Student: The target is malonate decarboxylase acyl carrier protein: MSTSHPTGLEILEFTFPGSRPAGAIAPVLVGVVGSGNLEVLLEAAAGSDCSVRIETSARGFGPIWEAVLRDFHERHPLAGVRVSINDMGATPAVVSLRLDQAAAEVAS

The starting minibinder is: SLSSLSERDRERVIELYEKYAEKLRRGELADYLRRFLIRVLLMAFGIPMEKIDSVTVDEIVELMRANIEREPEASLEYLDALDEADERERRKQ

Backbone model:
């Protein structure tokens, strides 16, 4: 699902059913907001889903975001987490890296 | 080619290549970072992802070098991201 943001950013939301409870979890922040990069915040959430919210300066890439996030979720089917992404035009490879980096920090 | 980069960027990408070639040879790169690098290189050369668990360190280093010559701007981008993630891993120790 996507909505337009008043500042010109695109907001996208995805939800995936998780199957692997996150370990002991404090919020994890990785990456930087800047040209060609992104910031990922991963934190505990109620329930068993992995919910993802993206604010991106690169409009119209919803299907690519969904593919990258589904691939990430297949590698890390985390349950009970919320992922918040601030993106400034990162490539799919860098997006996957930051997600995997965040997942690595929450593993116990 | 490397000539398409500024002198600063050329020096940076060569520095990163040498750093990560050495870290790969010493086994000093976290597994998810090593796999990230392999995925990028396999995709860049059209090699099937099934090979991700069978590529040798020497093959990774050669693919990285070849990709830097072929696509230096793209190589600098993913190597910079790799370096940030690797430095963060090191600071946690």
């Amino acid at each position: 699902m996507s909505t337009s943001h008043p500042t010109g950013l695109e907001i996208l939301e995805f939800t995936f059913p998780g199957s692997r409870p996150a370990g002991a979890i404090a919020p994890v922040l990785v990456g930087v907001v800047g040209s060609g990069n992104l910031e990922v915040l991963l934190e505990a959430a109620a329930g068993s889903d992995c919910s993802v919210r993206i604010e991106t300066s690169a409009r119209g890439f919803g299907p690519i975001w969904e593919a990258v996030l589904r691939d990430f979720h297949e590698r890390h089917p985390l349950a009970g987490v919320r992922v918040s992404i601030n993106d400034m035009g990162a490539t799919p490879a860098v997006v996957s890296l930051r997600l995997d980096q965040a997942a690595a920090e929450v593993a116990s | 080619s490397l000539s398409s980069l500024s002198e600063r960027d050329r020096e940076r990408v060569i520095e990163l290549y040498e750093k990560y070639a050495e870290k790969l040879r010493r086994g000093e790169l976290a597994d998810y970072l090593r796999r990230f690098l392999i995925r990028v290189l396999l995709m860049a050369f059209g090699i099937p992802m099934e090979k991700i668990d069978s590529v040798t360190v020497d093959e990774i280093v050669e693919l990285m070098r070849a990709n830097i010559e072929r696509e230096p701007e793209a190589s600098l981008e993913y190597l910079d991201a790799l370096d940030e993630a690797d430095e963060r891993e090191r600071r946690k120790q």

Where do they meet?

Tutor: All structures and binding effects here are computed, not measured. The site is mainly a target helix running through Ala93 to Glu105, with nonpolar Ala93, Val94 and Leu97 beside charged Arg98 and Asp100. A target strand carrying Leu29 and Val30 lies alongside. The binder presents its second and fourth helices, and its Glu84 pairs with target Arg98. We compare each round with the best design so far, the reference.

Student: The first round combines R39Q and R88W. Binder Arg39 pairs with target Asp100, near Arg75; binder Arg88 pairs with target Glu105, touches Val30 and hydrogen-bonds to Leu29's backbone. What happens?

Tutor: Binding is predicted to weaken greatly, and no reliable pose emerges. Losing two salt bridges is a plausible cause, though the substitutions cannot be judged separately.

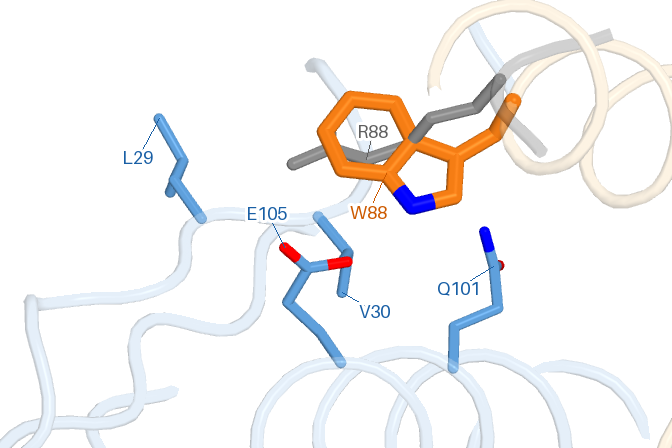
R88W near target Leu29, Val30 and Glu105, with the old side chain gray, the new one orange and target residues blue. Each close-up shows one of several predicted models, with close polar atoms joined by dashes; the text follows the consensus of the predictions, so the two can differ.

Student: Binder Tyr32 rests against target Asp100, Gln101 and Ala104. What does Y32A do?

Tutor: The calculation strongly disfavors it and cannot place the binder with confidence. A methyl group probably leaves bare much of the surface the ring covers.

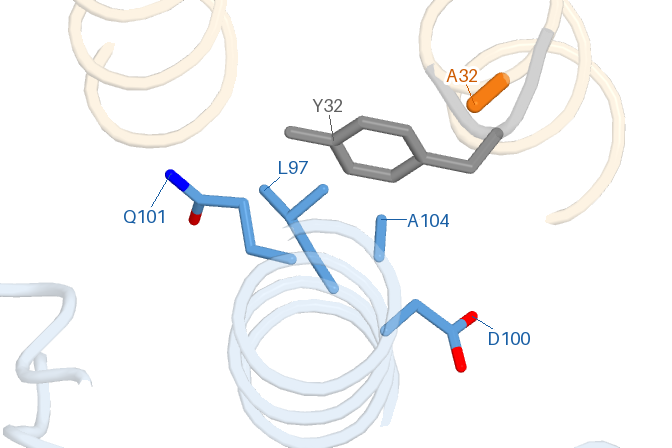
Y32A beside target Asp100, Gln101 and Ala104.

Student: And Y32R with R39Q, replacing that ring and the partner of target Asp100?

Tutor: This is expected to be a much weaker binder, with an uncertain pose. Arginine could in principle pair with target Asp100, but apparently does not make up for the losses.

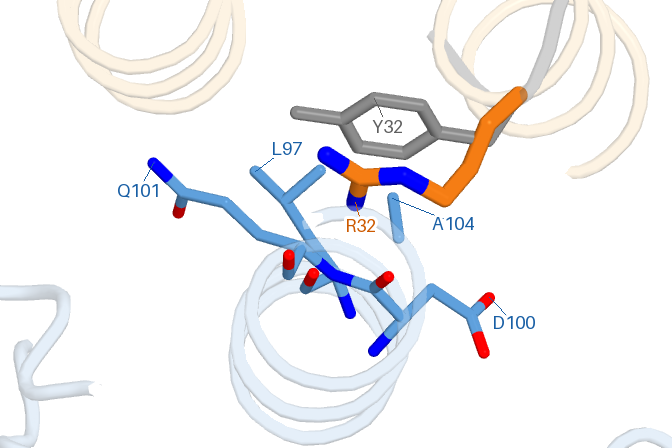
Y32R laid onto the earlier pose, near target Asp100 and Gln101.

Student: Y32N puts a small amide against those same three target residues. How does it fare?

Tutor: The modelled interaction gets far weaker, again without a dependable pose. Hydrogen-bonding ability seems no replacement for the ring's breadth.

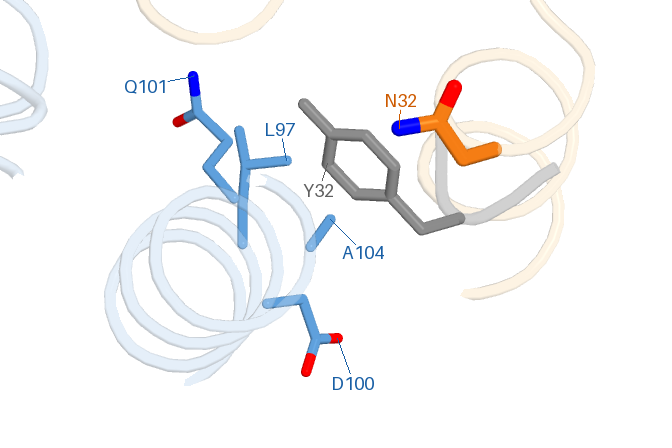
Y32N beside target Asp100, Gln101 and Ala104.

Student: Binder Ala85 touches target Gln101. What about A85V?

Tutor: It is predicted to weaken binding. Valine adds contact with target Leu97, and binder Arg39 bonds to target Ser96, but binder Arg88 loses target Leu29 and Val30. The added bulk may nudge the fourth helix away from that strand.

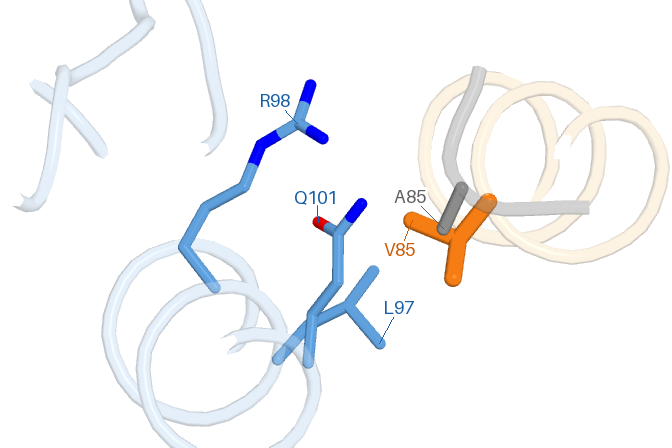
A85V near target Leu97, Arg98 and Gln101.

Student: Next come L82N and K92Y. Binder Leu82 only grazes target Leu97, as binder Lys92 does target Glu105.

Tutor: The pair is disfavored by the calculation. Asn82 stays marginal and Tyr92 finds no lasting partner. Binder Glu77 gains target Val94, while binder Arg88 loses target Val30. Removing a positive charge near target Glu105 may contribute.

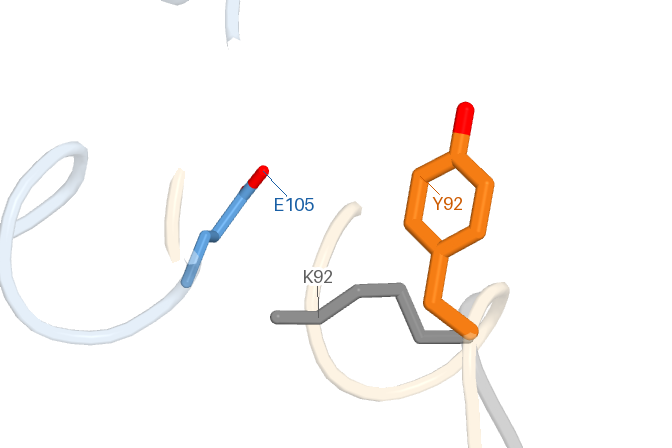
K92Y near target Glu105.

Student: What if Y32L and A85T change both binder residues that lean on target Gln101?

Tutor: Predicted binding weakens sharply, leaving no trustworthy pose. Both may hurt: leucine lacks the flat ring, and threonine branches like valine.

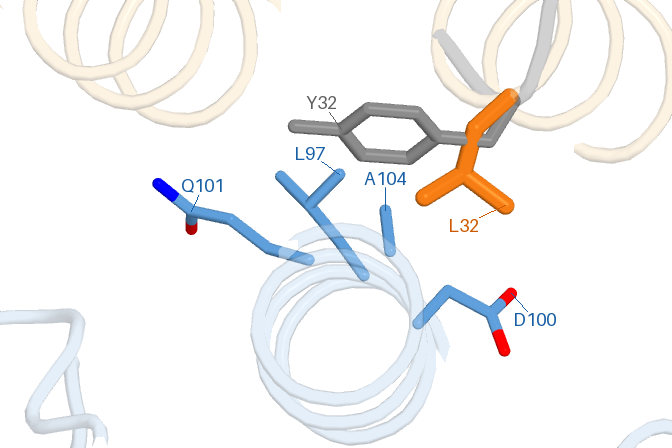
Y32L laid onto the earlier pose, near target Asp100 and Gln101.

Student: And A85Y alone, swapping the methyl beside target Gln101 for a ring?

Tutor: It is strongly disfavored by the calculation, and the binder's placement is unresolved. There is probably too little room for tyrosine.

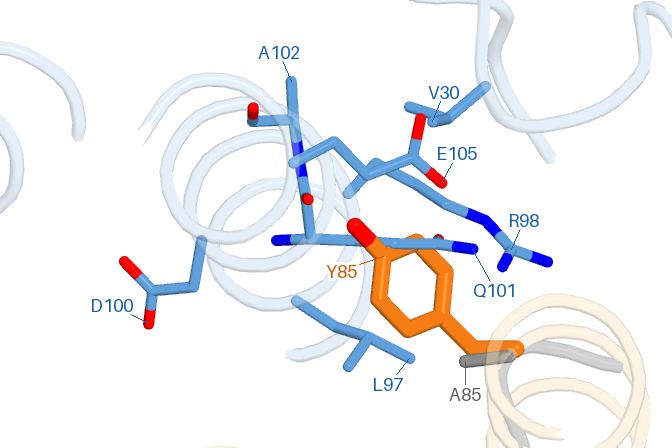
A85Y laid onto the earlier pose, near target Arg98, Gln101 and Glu105.

Student: Binder Asn67, on the third helix, has no persistent contact with the target. What does N67E do?

Tutor: It is expected to be a much stronger binder and becomes the reference. Glu67 has no lasting target contact either, so the contacts do not explain the gain. An effect on the binder's fold or overall charge is conceivable.

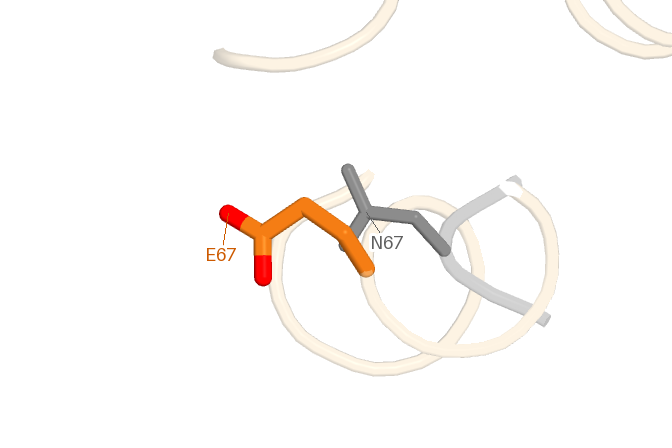
N67E, with no target residue close enough to draw.

Student: Now F36I accompanies A85Y. Binder Phe36 covers target Ala93 and Leu97, while binder Ala85 meets target Gln101.

Tutor: The modelled interaction gets much weaker. Ile36 only skims the target. Tyr85 lies against target Leu97 and Gln101, but binder Tyr32 loses its packing. Despite new contacts from binder Arg39 and Tyr78, the interface seems to shift unfavorably.

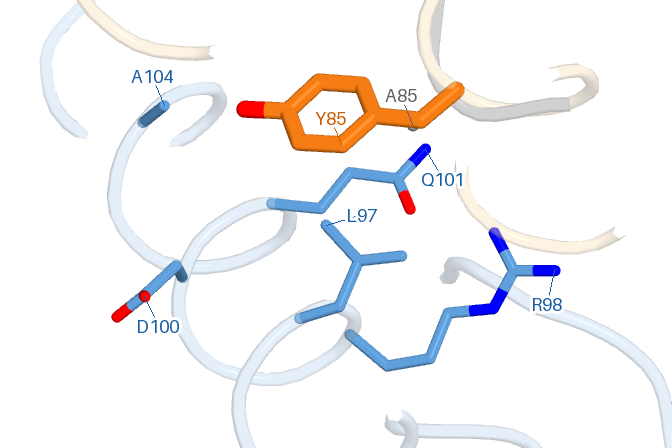
A85Y near target Leu97, Asp100 and Gln101.

Student: What about F36P with R39D? That replaces the same phenylalanine, plus the arginine touching target Arg75 and Asp100.

Tutor: Predicted binding is about unchanged, so the reference stays. Pro36 grazes target Asp100 and Asp39 has no stable partner. Some packing is lost elsewhere, but binder Val40 reaches target Ala93, and binder Tyr78 reaches target Ala93 and Val94. That may compensate, although proline usually disturbs a helix.

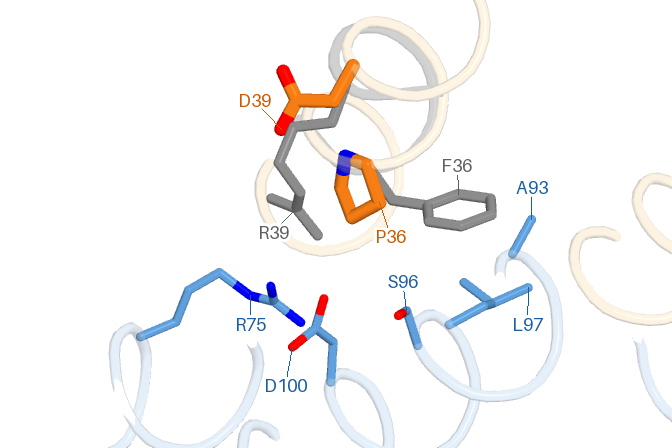
F36P and R39D near target Arg75, Leu97 and Asp100.

Student: Y32W changes the ring lying on target Asp100, Gln101 and Ala104. What follows?

Tutor: This substitution is predicted to strengthen binding and joins N67E in the reference. Trp32 keeps those contacts and adds target Leu97. Its broader ring probably covers the helix more fully, which fits the losses with nonaromatic residues here.

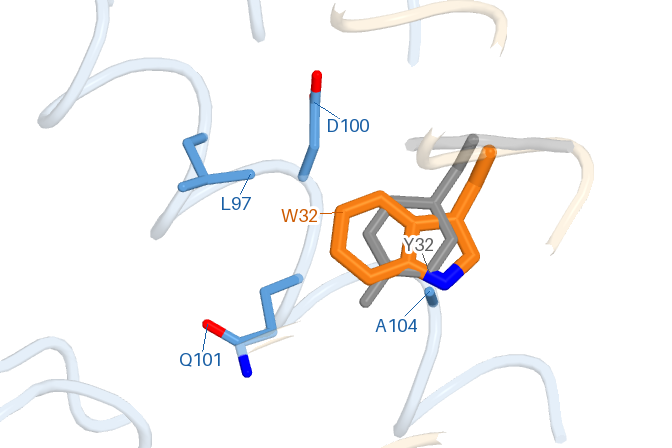
Y32W beside target Leu97, Asp100, Gln101 and Ala104.

Student: Then W32Q replaces that ring, while L33Y changes a binder leucine that just brushes target Leu97.

Tutor: The calculation heavily disfavors the pair. Tyr33 settles against target Leu97, but Gln32 merely brushes target Ala104. A neighboring ring apparently cannot replace tryptophan's coverage.

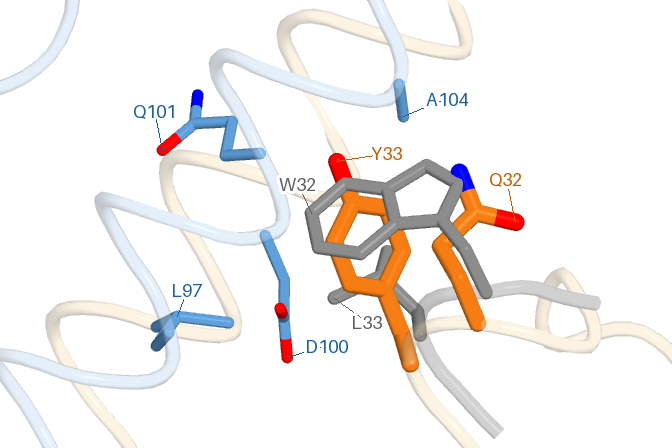
W32Q and L33Y near target Leu97 and Ala104.

Student: How about W32I with A81W? The same tryptophan changes, along with binder Ala81, which touches target Val94.

Tutor: Expect a far weaker binder, with no well-defined pose. Losing the ring at 32 probably hurts, and tryptophan at 81 may add crowding.

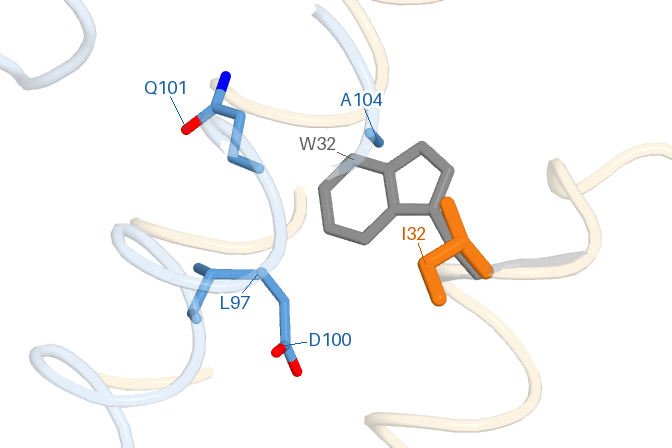
W32I laid onto the earlier pose, near target Leu97 and Asp100.

Student: A81M changes that alanine too, now with R88M. Binder Arg88 holds target Glu105 and the backbone of Leu29.

Tutor: Binding is predicted to weaken greatly, and no convincing pose forms. Methionine cannot reproduce arginine's salt bridge or hydrogen bond, a likely cost, though position 81 may share responsibility.

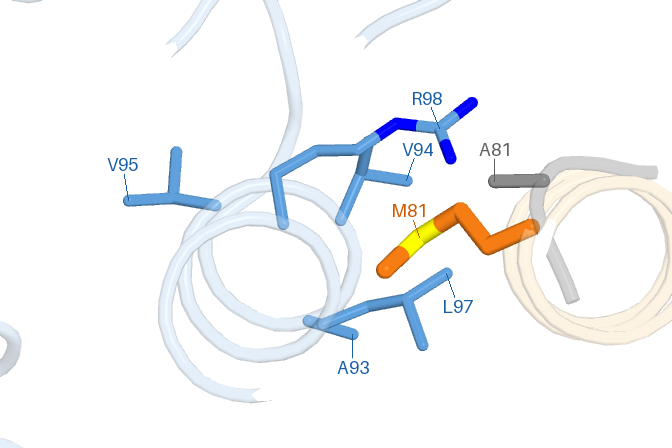
A81M laid onto the earlier pose, near target Val94, Leu97 and Arg98.

Student: Next are F36N and E89D. Binder Phe36 now contacts target Ala93, Ser96 and Leu97; binder Glu89 has no regular target partner.

Tutor: The modelled interaction gets stronger, and both enter the reference. Asn36 touches target Leu97 and hydrogen-bonds to Asp100 and Ser96's backbone, while binder Asp89 remains unengaged. Binder Val40 and Tyr78 gain packing as Ala81 loses some. The new hydrogen bonds are a plausible explanation, but neither substitution is tested alone.

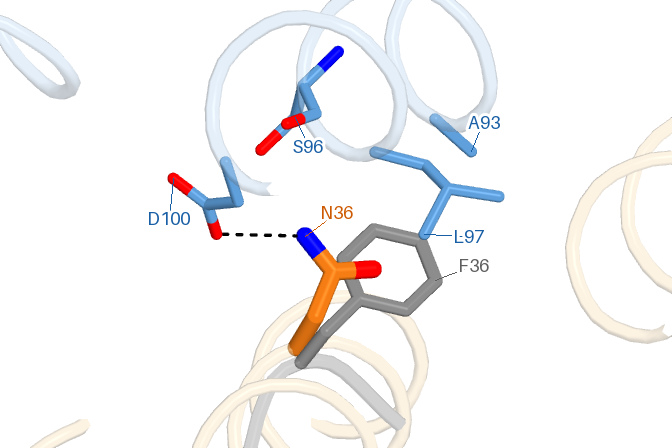
F36N near target Ser96, Leu97 and Asp100.

Student: What of A81E with R88M? Binder Ala81 now only skirts target Val94, Leu97 and Arg98, and binder Arg88 still holds target Leu29 and Glu105.

Tutor: They are strongly disfavored by the calculation. Glu81 gains a salt bridge to target Arg98, yet Met88 retains only a faint touch on target Gln101. Losing arginine's bonds probably outweighs the new pairing.

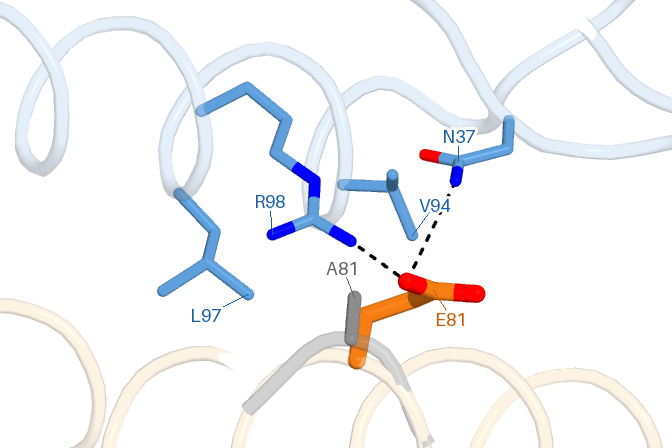
A81E near target Val94 and Arg98.

Student: N36I replaces the amide bonded to target Ser96 and Asp100, and Y78F alters a ring on target Ala93, Val94 and Leu97. The result?

Tutor: The modelled interaction stays about level, and the reference is kept. Ile36 lies against target Ser96, Leu97 and Asp100, while binder Arg39 switches from target Asp100 to Asp71. Binder Phe78 keeps the ring's contacts. Packing may stand in for the lost hydrogen bonds.

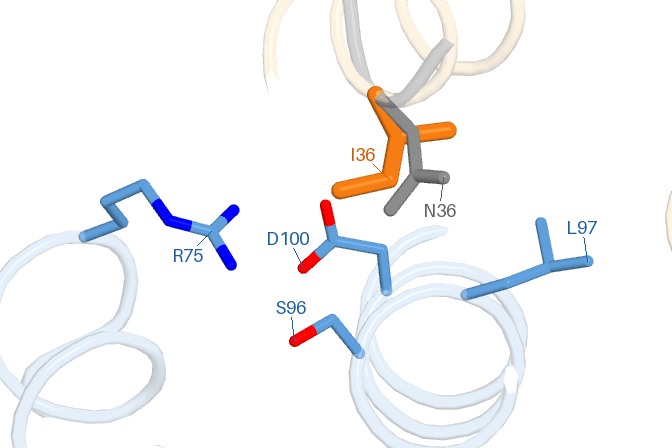
N36I near target Ser96, Leu97 and Asp100.

Student: And N36E with R39K, where both existing binder residues bond to target Asp100?

Tutor: This is expected to be a weaker binder. Both new residues hydrogen-bond to target Ser96, but Glu36 brings negative charge near target Asp100, and Lys39 lacks the salt bridge while remaining near target Arg75. Repulsion between like charges is a likely cause.

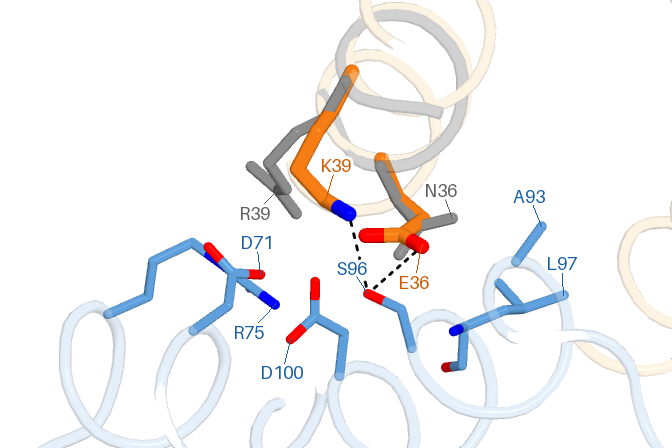
N36E and R39K near target Arg75, Ser96 and Asp100.

Student: Which design comes out best overall?

Tutor: The one carrying Y32W, F36N, N67E and E89D: SLSSLSERDRERVIELYEKYAEKLRRGELADWLRRNLIRVLLMAFGIPMEKIDSVTVDEIVELMRAEIEREPEASLEYLDALDEADERDRRKQ

It is predicted to bind much more strongly than the start, with a confidently modelled interface.

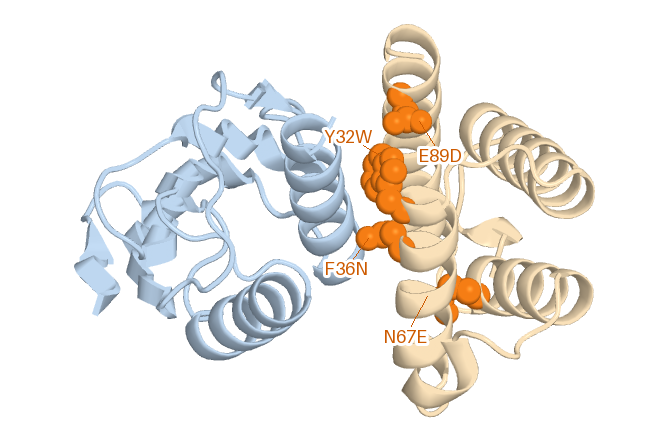
The final complex, with the target pale blue, the binder pale orange and side chains that differ from the start as orange spheres.

Student: So what does this target want from a binder?

Tutor: The predictions favor a broad aromatic at binder position 32, preferably tryptophan, over target Asp100, Gln101 and Ala104, and a small alanine at binder position 85. Binder Val40 and a ring at 78 cover the nonpolar patch around target Ala93. Binder position 36 accommodates hydrogen-bonding asparagine or, in one pairing, nonpolar isoleucine.

Complementary charges line this packing: binder Glu84 meets target Arg98, and binder Arg88 and Lys92 meet target Glu105. Binder Arg39 pairs with target Asp100, though one variant does without it. Glutamate at binder position 67 is strongly favored for reasons the contacts leave open.

The calculations argue against nonaromatic residues at 32, added bulk at 85 and, on the evidence of paired substitutions only, replacing binder Arg88 or placing an acid at 36 beside target Asp100.